Sequential substitutions in a nanobody against a periplasmic binding family protein from Methylococcaceae

The target is a periplasmic binding family protein from Methylococcaceae, and its sequence is: MKRLLVLGLTAALMPFSIAWADLYIIANKDLPATQLDKEDIAAIYLLKKKHWENGDDIMPINLPPQADARTRFTAEIFDSTPDKLGSYWDKMLFKGETPPVTQNSEQAVILFVERIKGAIGYVETKPQSPQIKVLQQFSSK

The binder is a nanobody, numbered here sequentially along its chain, and its starting sequence is: QVQLVESGGGLVQVGGSLRLSCVVSGSLFRLFDIGWYRQAPGKRREMVADITSGGDTNYAGSVKGRFTISRDNAKKTSYLQMNNVKPEDTGVYYCRLDVIDEYWGQGTQVTVSS

A model of the two together, with the target as the first chain:
């Protein structure tokens, strides 16, 4: 009985493993797009897609390289880590292309997306704002 | 998940032709610029050719007019057509995607013999 209860408590602690959270791709509720696939999101964040269907400029919003959501986003979209895209962005800067603007927190991303119609961002915490819609969700499974 | 596999290498006589293939797994192939590089024994890896996602090509001076890079997005494949090969074309040929650092294939050996 005691040993089985200790093993049961140990098994209950096994879900304490580090696992990926869900990832939400978010935009302003007034954006005409309703859903994006992985290729769409990748093209936007590489600056290979620069305009929404209505002609508005796309403003992709990034998080710092060390942020959990940035790590999850890069793994999900590019099957990679943020540091492995460094040479791409060095090349783009040399060509005069500005990387996606970085906000310091998921809350800052949410506030930006609420105010800027062309903005797109990503968060691991499901937004509760009525001004935001989810264009894609990737499950941790 | 992105993986690259080069194939088509082998022995070829001086002045001959060989076509290399790079098959890329994953849904993002169409977005990537693709480069071919080569490494001779004891030498640094050098660029041979690249092709942008839009289809624009660029060649090292040593291969211009002899090699042709192409891509087939439906097959997720880049090709390097090597014509009029020379002994200095001997080496291991690698393909690379431009977006992700350190995404290289294992390479395919090309040996030019007289």
């Amino acid at each position: 009985m005691k040993r089985l209860l200790v093993l049961g408590l140990t098994a209950a602690l096994m879900p304490f493993s580090i696992a990926w959270a869900d990832l939400y791709i978010i935009a302003n509720k007034d954006l005409p797009a309703t859903q994006l696939d992985k290729e769409d999101i990748a093209a936007i964040y590489l600056l290979k897609k620069k305009h929404w269907e209505n002609g508005d400029d796309i403003m992709p919003i990034n998080l710092p390289p060390q942020a959990d959501a940035r790590t999850r986003f890069t793994a999900e979209i590019f099957d990679s880590t943020p540091d492995k895209l460094g040479s791409y962005w060095d090349k783009m800067l040399f060509k005069g292309e500005t990387p996606p603007v970085t906000q310091n927190s998921e809350q800052a991303v949410i506030l930006f997306v609420e105010r800027i119609k062309g903005a797109i961002g990503y968060v691991e915490t499901k937004p509760q704002s009525p001004q935001i819609k989810v264009l894609q969700q990737f499950s941790s499974k | 998940q992105v993986q690259l596999v080069e194939s088509g290498g082998g022995l070829v006589q001086v002045g001959g032709s060989l076509r290399l293939s790079c098959v890329v797994s994953g849904s993002l192939f169409r977005l990537f610029d693709i480069g071919w590089y080569r490494q001779a024994p004891g030498k640094r890896r050098e660029m041979v050719a690249d092709i942008t996602s839009g289809g624009d090509t660029n060649y090292a001076g040593s291969v211009k007019g002899r090699f042709t890079i192409s891509r087939d997005n439906a097959k997720k494949t880049s090709y390097l057509q090597m014509n009029n090969v020379k002994p200095e074309d001997t080496g291991v040929y690698y393909c690379r995607l431009d977006v992700i650092d350190e995404y290289w294939g294992q390479g395919t050996q090309v040996t030019v013999s007289s």

All structures, and all gains, losses and neutral effects described here, are computed estimates, not measurements.

The first mutant carries S27N/L28I, two neighbouring substitutions in CDR1 of the nanobody. Together they are predicted to be harmful, and the parent sequence is retained. In the parent sequence, Ser27 makes only light contact with the target's Lys38 and Glu39, and Asn27 does no more. Leu28 packs against the target's Glu39, Ala42 and Phe78, whereas Ile28 keeps Ala42 and Phe78 but loses Glu39. Elsewhere, the binder's Ser53 loses its hydrogen bond to Lys48 and Ile100 its packing on Phe78. These losses probably outweigh a new contact between Asp101 and the target's Ser87, although the two substitutions cannot be judged separately.

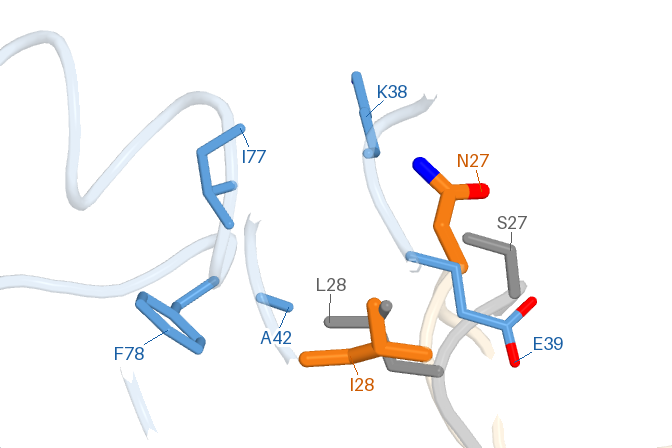
Close-up of S27N and L28I, with the old side chains in gray, the new ones in orange and the target's Lys38, Glu39, Ala42, Ile77 and Phe78 in blue. Throughout, dashed lines are the polar contacts of just the one model drawn; the description keeps to bonds found in a majority of the models.

The D101H/E102Q mutant changes two adjacent acidic residues in CDR3. It is predicted to be strongly harmful, so the parent sequence is unchanged. Asp101 bonds backbone to backbone with the target's Lys84, packs against that residue and hydrogen-bonds to Ser87, while Glu102 only grazes Lys84. The model gives no reliable placement for His101 or Gln102. One likely factor is the loss of negative charge beside a lysine, but the pair does not show which substitution matters more.

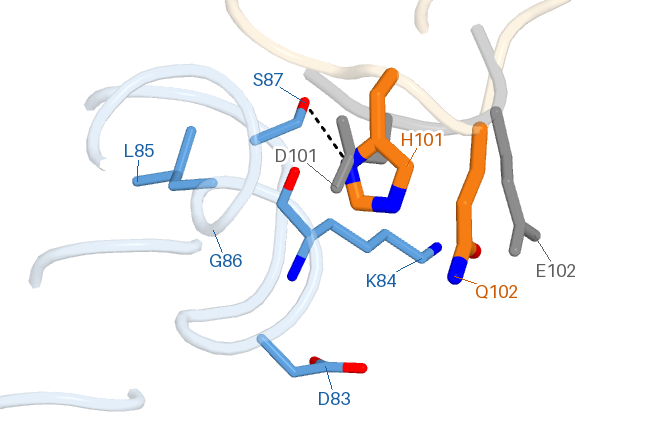
Close-up of D101H and E102Q beside the target's Asp83, Lys84, Leu85, Gly86 and Ser87.

In the L31V/D98L mutant, a CDR1 leucine becomes the smaller valine and a CDR3 aspartate becomes leucine. The combination is predicted to be helpful, and it becomes the parent sequence. Leu31 packs against the target's Glu39, Ala42 and Ala43; Val31 packs only against Ala43 but keeps the hydrogen bond from its backbone to Lys48. Asp98 forms a salt bridge with Lys91, which Leu98 cannot do, and the new side chain touches Tyr88 only lightly. Asp33 also loses its salt bridge with Lys91, while Leu28 gains packing on Lys38. The listed contacts mostly shrink, so they do not explain the improvement.

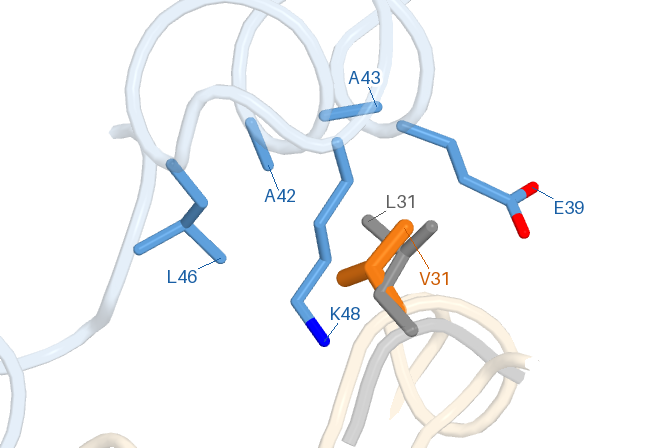
Close-up of L31V, with the target's Glu39, Ala42, Ala43, Leu46 and Lys48.

The R30K/D101Q mutant pairs a charge-conserving substitution in CDR1 with the loss of a charge in CDR3. It is predicted to be strongly harmful and is not carried forward. Lys30 retains what Arg30 does in the parent sequence, packing against the target's Glu39 and forming a salt bridge with it. Gln101 still hydrogen-bonds to Ser87 and now packs on it, but the backbone bond and the packing at Lys84 disappear. The changed contacts therefore point towards position 101, though a contribution from Lys30 cannot be excluded.

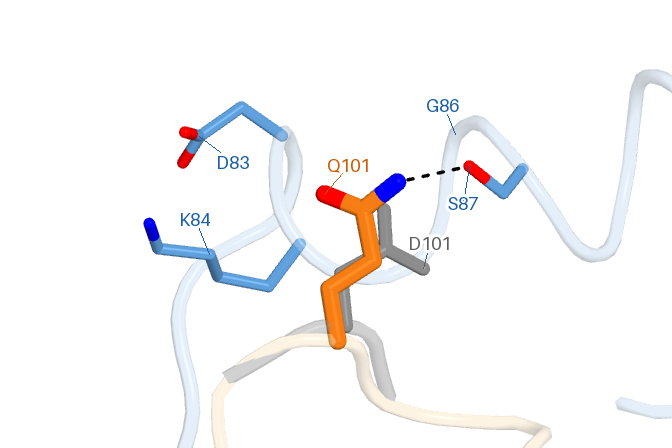
Close-up of D101Q, with the target's Asp83, Lys84, Gly86 and Ser87.

The L28I/L98D mutant introduces isoleucine in CDR1 and restores aspartate at position 98 in CDR3. It is predicted to be helpful and replaces the parent sequence, with Val31 still in place. Ile28 packs against the target's Lys38, Glu39 and Phe78, giving up only the Ala42 contact of Leu28. Where Leu98 merely brushes Tyr88, Asp98 forms a salt bridge with Lys48, a natural match of opposite charges that may contribute to the gain. Around them, Ser27 gains a hydrogen bond to Asp79, the backbone of Phe29 one to Glu39, and Arg30 exchanges its salt bridge with Glu39 for one with Asp37. Val2 and Ser53 each lose a hydrogen bond, to Asp79 and Lys48 respectively.

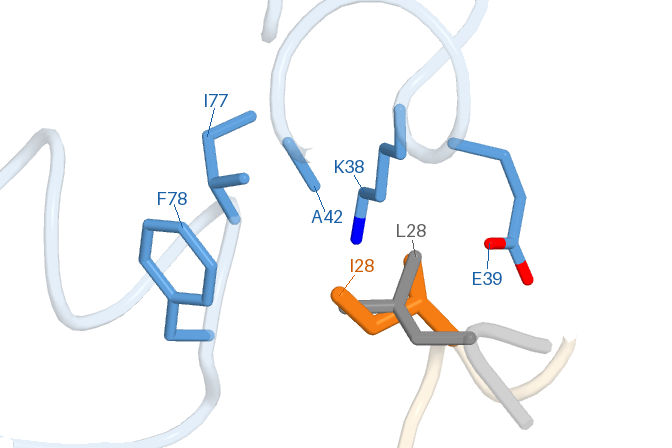
Close-up of L28I, with the target's Lys38, Glu39, Ala42, Ile77 and Phe78.

The F29L/V31L mutant alters two hydrophobic CDR1 residues. Its predicted effect is strongly harmful, and the parent sequence stands. Phe29 hydrogen-bonds to the target's Glu39 through its backbone. Val31 makes backbone hydrogen bonds to Glu39 and Lys48 and packs against Ala42, Ala43 and Leu46. Neither new leucine is placed reliably. The larger side chain at position 31 may fit less well, but the simultaneous loss of the aromatic ring at position 29 leaves the cause open.

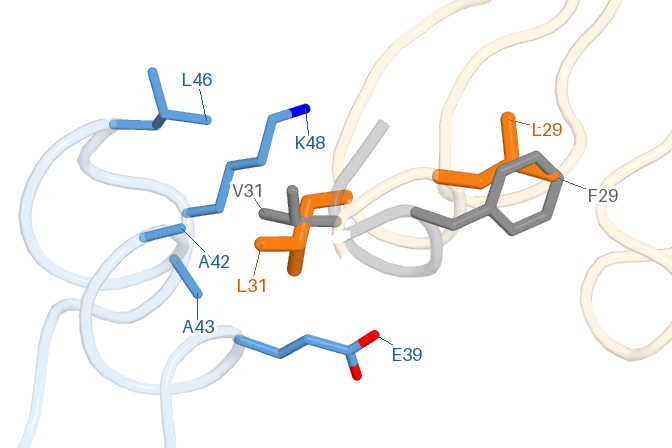
Close-up of F29L and V31L, with the target's Glu39, Ala42, Ala43, Leu46 and Lys48.

In the S27V/V31A mutant, a polar CDR1 residue becomes hydrophobic and a hydrophobic one becomes smaller. This pair, too, is predicted to be strongly harmful and is set aside. Ser27 hydrogen-bonds to the target's Asp79 through both side chain and backbone, and valine has no polar side chain with which to replace the first of these. Ala31 offers less surface than Val31 to Ala42, Ala43 and Leu46. Either change could plausibly contribute, but no dependable pose shows what replaces the old contacts.

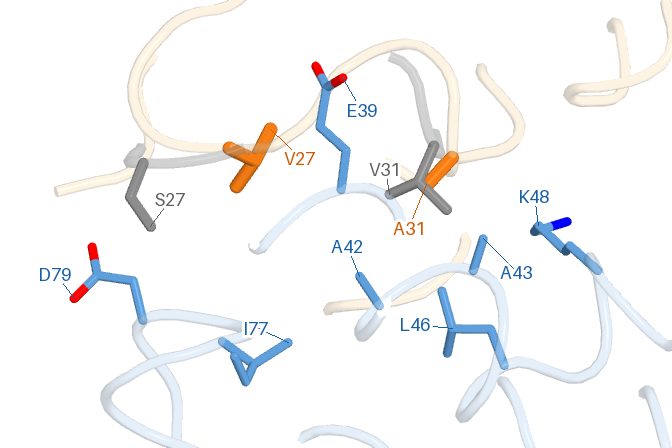
Close-up of S27V and V31A, with the target's Glu39, Ala42, Ala43, Leu46, Lys48, Ile77 and Asp79.

The I100L/E102Q mutant makes two modest changes in CDR3, one between hydrophobic isomers and one that removes a charge. It is predicted to be helpful and becomes the parent sequence. Ile100 has only light contact with the target's Phe78, Ser80 and Lys84, whereas Leu100 packs against Ser80, Lys84 and Leu85. Glu102 has no steady partner on the target, while the side chain of Gln102 hydrogen-bonds to the backbone of Lys84. Both new sets of contacts are consistent with the gain, which cannot be divided between them.

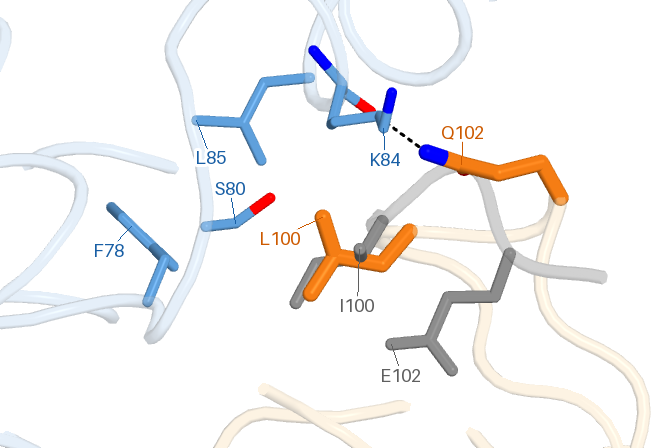
Close-up of I100L and E102Q, with the target's Phe78, Ser80, Lys84 and Leu85.

The I28V/L100K mutant trims a CDR1 side chain and places a positive charge in CDR3. It is predicted to be strongly harmful, leaving the parent sequence as it is. Val28 holds on to the target's Lys38 and Glu39 but loses Phe78. Lys100 gives up the packing of Leu100 on Ser80, Lys84 and Leu85; in return it packs on Phe78, bonds to that residue's backbone and forms a salt bridge with Asp79. Ser27 loses both of its hydrogen bonds to Asp79. The new salt bridge apparently does not compensate, perhaps because Lys100 also brings a positive charge to a region containing Lys84.

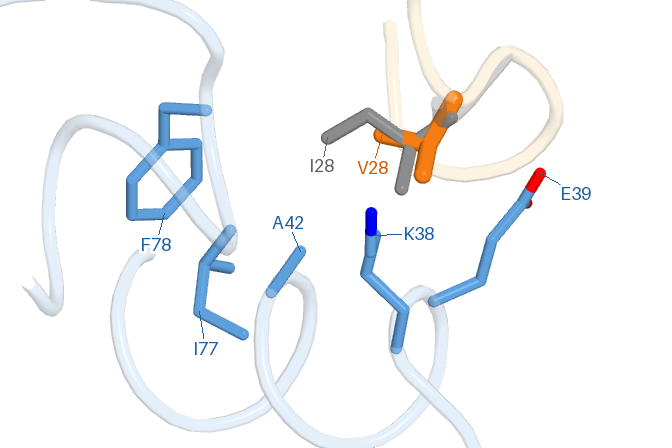
Close-up of I28V, with the target's Lys38, Glu39, Ala42, Ile77 and Phe78.

In the I28Q/F29Y mutant, both CDR1 substitutions add polarity. The prediction is again strongly harmful, and the parent sequence is kept. Ile28 packs against the target's Lys38, Glu39 and Phe78, but Gln28 packs only on Glu39, as might be expected when a polar side chain replaces a hydrophobic one. Tyr29 remains aromatic, yet the backbone hydrogen bond of Phe29 to Glu39 gives way to light contact. Ser27 also loses its hydrogen bonds to Asp79. Arg30 gains a salt bridge with Glu39 but loses its backbone bond there, and Val31 adds packing on the same residue.

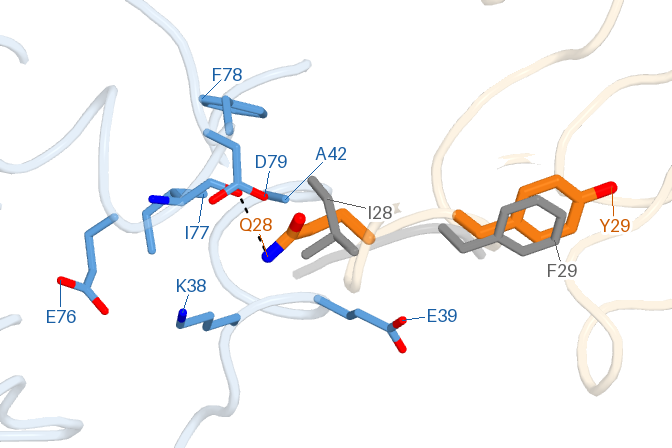
Close-up of I28Q and F29Y, with the target's Lys38, Glu39, Ala42, Glu76, Ile77, Phe78 and Asp79.

The F29T/L100I mutant replaces the CDR1 aromatic residue with a small polar one and returns position 100 in CDR3 to isoleucine. It is predicted to be strongly harmful and is not adopted. At stake are the backbone hydrogen bond of Phe29 to the target's Glu39 and the packing of Leu100 on Ser80, Lys84 and Leu85. Neither replacement has a trustworthy pose. Loss of the large aromatic side chain is a possible cause, but the reversal at position 100 may also count.

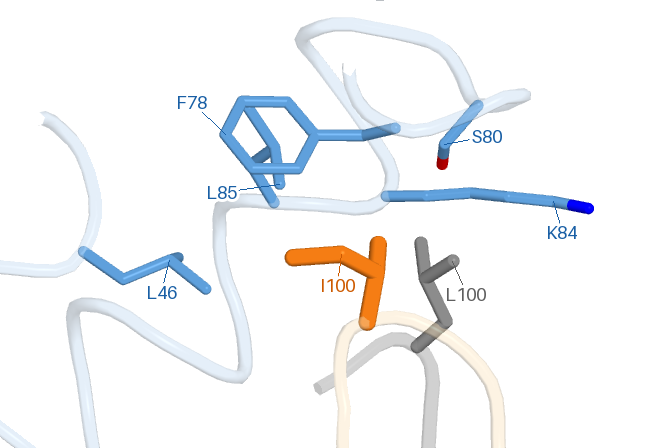
Close-up of L100I, with the target's Leu46, Phe78, Ser80, Lys84 and Leu85.

The S27H/F29K mutant puts a bulkier polar residue and a charged one into CDR1. Its predicted effect is strongly harmful, and nothing is carried forward. The parent sequence has Ser27 hydrogen-bonded to the target's Asp79 and the backbone of Phe29 bonded to Glu39. The model cannot settle the position of His27 or Lys29. Since Lys29 could in principle attract the acidic Glu39, charge alone does not account for the result.

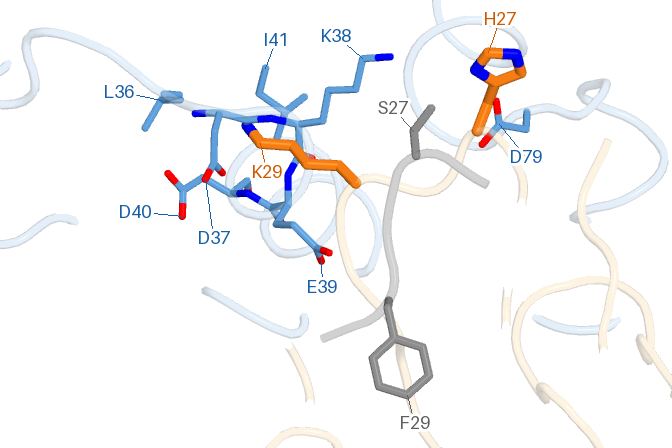
S27H and F29K laid onto the earlier design's pose, with the target's Leu36, Asp37, Lys38, Glu39, Asp40, Ile41 and Asp79.

The V31L/D98S mutant enlarges a hydrophobic CDR1 residue and removes a charge from CDR3. Together the substitutions are predicted to be strongly harmful, so the parent sequence remains. Val31 packs against the target's Ala42, Ala43 and Leu46, with backbone bonds to Glu39 and Lys48; Asp98 has a salt bridge with Lys48 and a backbone hydrogen bond to Lys91. Serine cannot supply the negative charge of aspartate, which is a likely part of the loss, but neither new residue is confidently positioned.

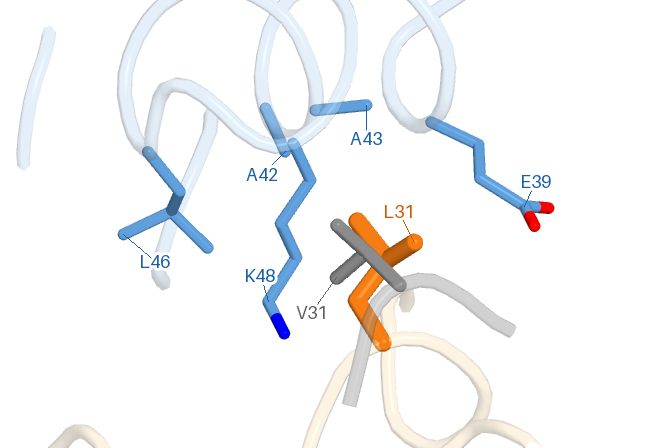
Close-up of V31L, with the target's Glu39, Ala42, Ala43, Leu46 and Lys48.

The D33Q/D101E mutant neutralizes an acidic residue in CDR1 and lengthens another in CDR3. It is predicted to be harmful, and the parent sequence is retained. Asp33 has a salt bridge with the target's Lys48, which uncharged Gln33 reduces to slight contact. Glu101 preserves the salt bridge of Asp101 with Lys91 but loses the hydrogen bond to Ser87. New contacts from Val2 to Asp79 and from Tyr103 to Ser80 and Lys84 do not appear to make up for this, and Leu100 loses its packing on Ser80.

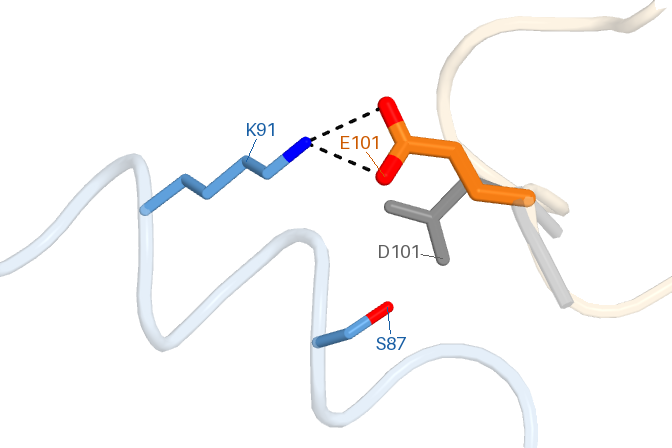
Close-up of D101E, with the target's Ser87 and Lys91.

In the S27D/D98N mutant, a negative charge is added in CDR1 and another is removed from CDR3. The outcome is predicted to be strongly harmful, and the parent sequence is unchanged. Asp27 exchanges the hydrogen bonds of Ser27 to the target's Asp79 for packing and a salt bridge with Lys38. Asn98 has no lasting contact, whereas Asp98 engages Lys48 and Lys91. Val2 and Arg30 gain contacts with Asp79 and Glu39, while Val31 loses its backbone bond to Glu39. The missing charge at position 98 is a plausible cause, as is the new acidic group near Asp79.

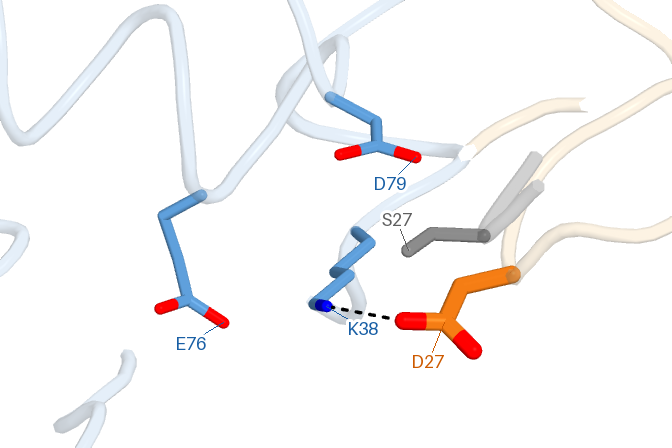
Close-up of S27D, with the target's Lys38, Glu76 and Asp79.

The F29L/D98S mutant combines loss of the CDR1 aromatic ring with loss of the CDR3 charge. It is predicted to be strongly harmful and is not carried forward. The affected contacts are the backbone bond of Phe29 to the target's Glu39, the salt bridge of Asp98 with Lys48 and its backbone bond to Lys91. No firm pose is available for Leu29 or Ser98. Removing the charge that faces Lys48 may well contribute, but its share cannot be separated from that of Phe29.

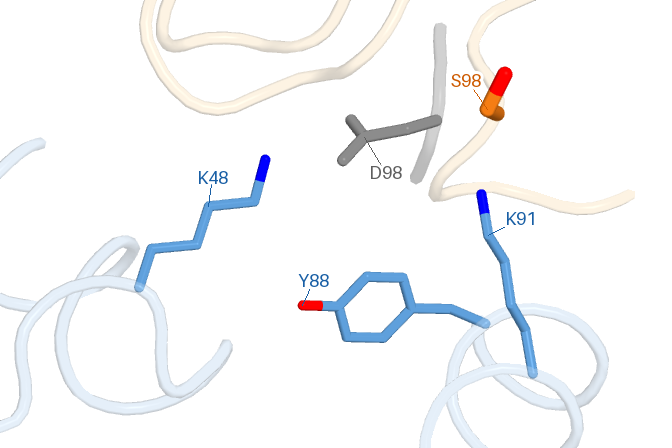
Close-up of D98S, with the target's Lys48, Tyr88 and Lys91.

The best design overall is thus the parent sequence obtained with I100L/E102Q. It differs from the starting nanobody by L28I/L31V/I100L/E102Q, and these changes together are predicted to be strongly helpful. Its sequence is: QVQLVESGGGLVQVGGSLRLSCVVSGSIFRVFDIGWYRQAPGKRREMVADITSGGDTNYAGSVKGRFTISRDNAKKTSYLQMNNVKPEDTGVYYCRLDVLDQYWGQGTQVTVSS

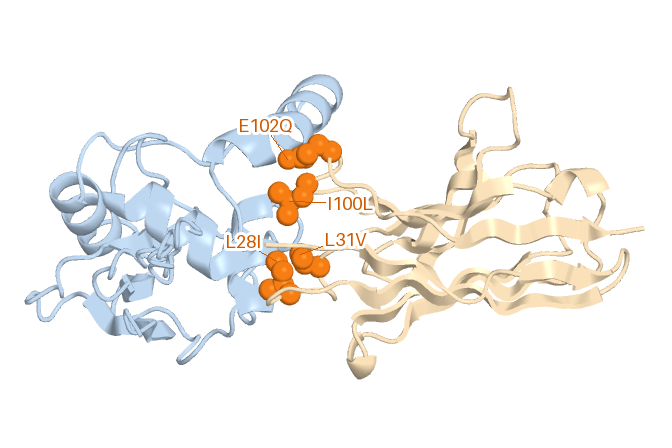
The whole final complex, with the target in pale blue, the binder in pale orange and the side chains that differ from the start as orange spheres.

The predictions favor a binder that meets this target with a hydrophobic CDR1 patch, flanked by polar and charged residues, and an acidic and hydrophobic CDR3. At position 27, a small polar serine facing Asp79 is preferred to the asparagine, valine, histidine and aspartate tried. Position 28 favors a hydrophobic side chain that reaches Phe78; isoleucine appears in both a harmful and a helpful pair, so its own value is uncertain. Phenylalanine is the safest choice at position 29, where leucine, tyrosine, threonine and lysine all occur in strongly harmful mutants. Position 31 favors valine, of intermediate size, over leucine or alanine. Arg30 faces the acidic Asp37, Glu39 and Asp40, but the lysine result does not isolate its role.

Acidic residues at positions 33, 98 and 101 suit the target's Lys48 and Lys91. Aspartate is the best-supported choice at 101, while at 98 leucine is once part of a helpful pair, so the charge there is favored rather than strictly required. Leucine at 100 and glutamine at 102 work together in the best design, though glutamine also occurs in a harmful pair with His101. The changes to avoid are loss of acidity near the lysines, a positive charge at position 100, and polar substitutions at position 28. Because every mutant carries two substitutions, these preferences remain inferences about single positions.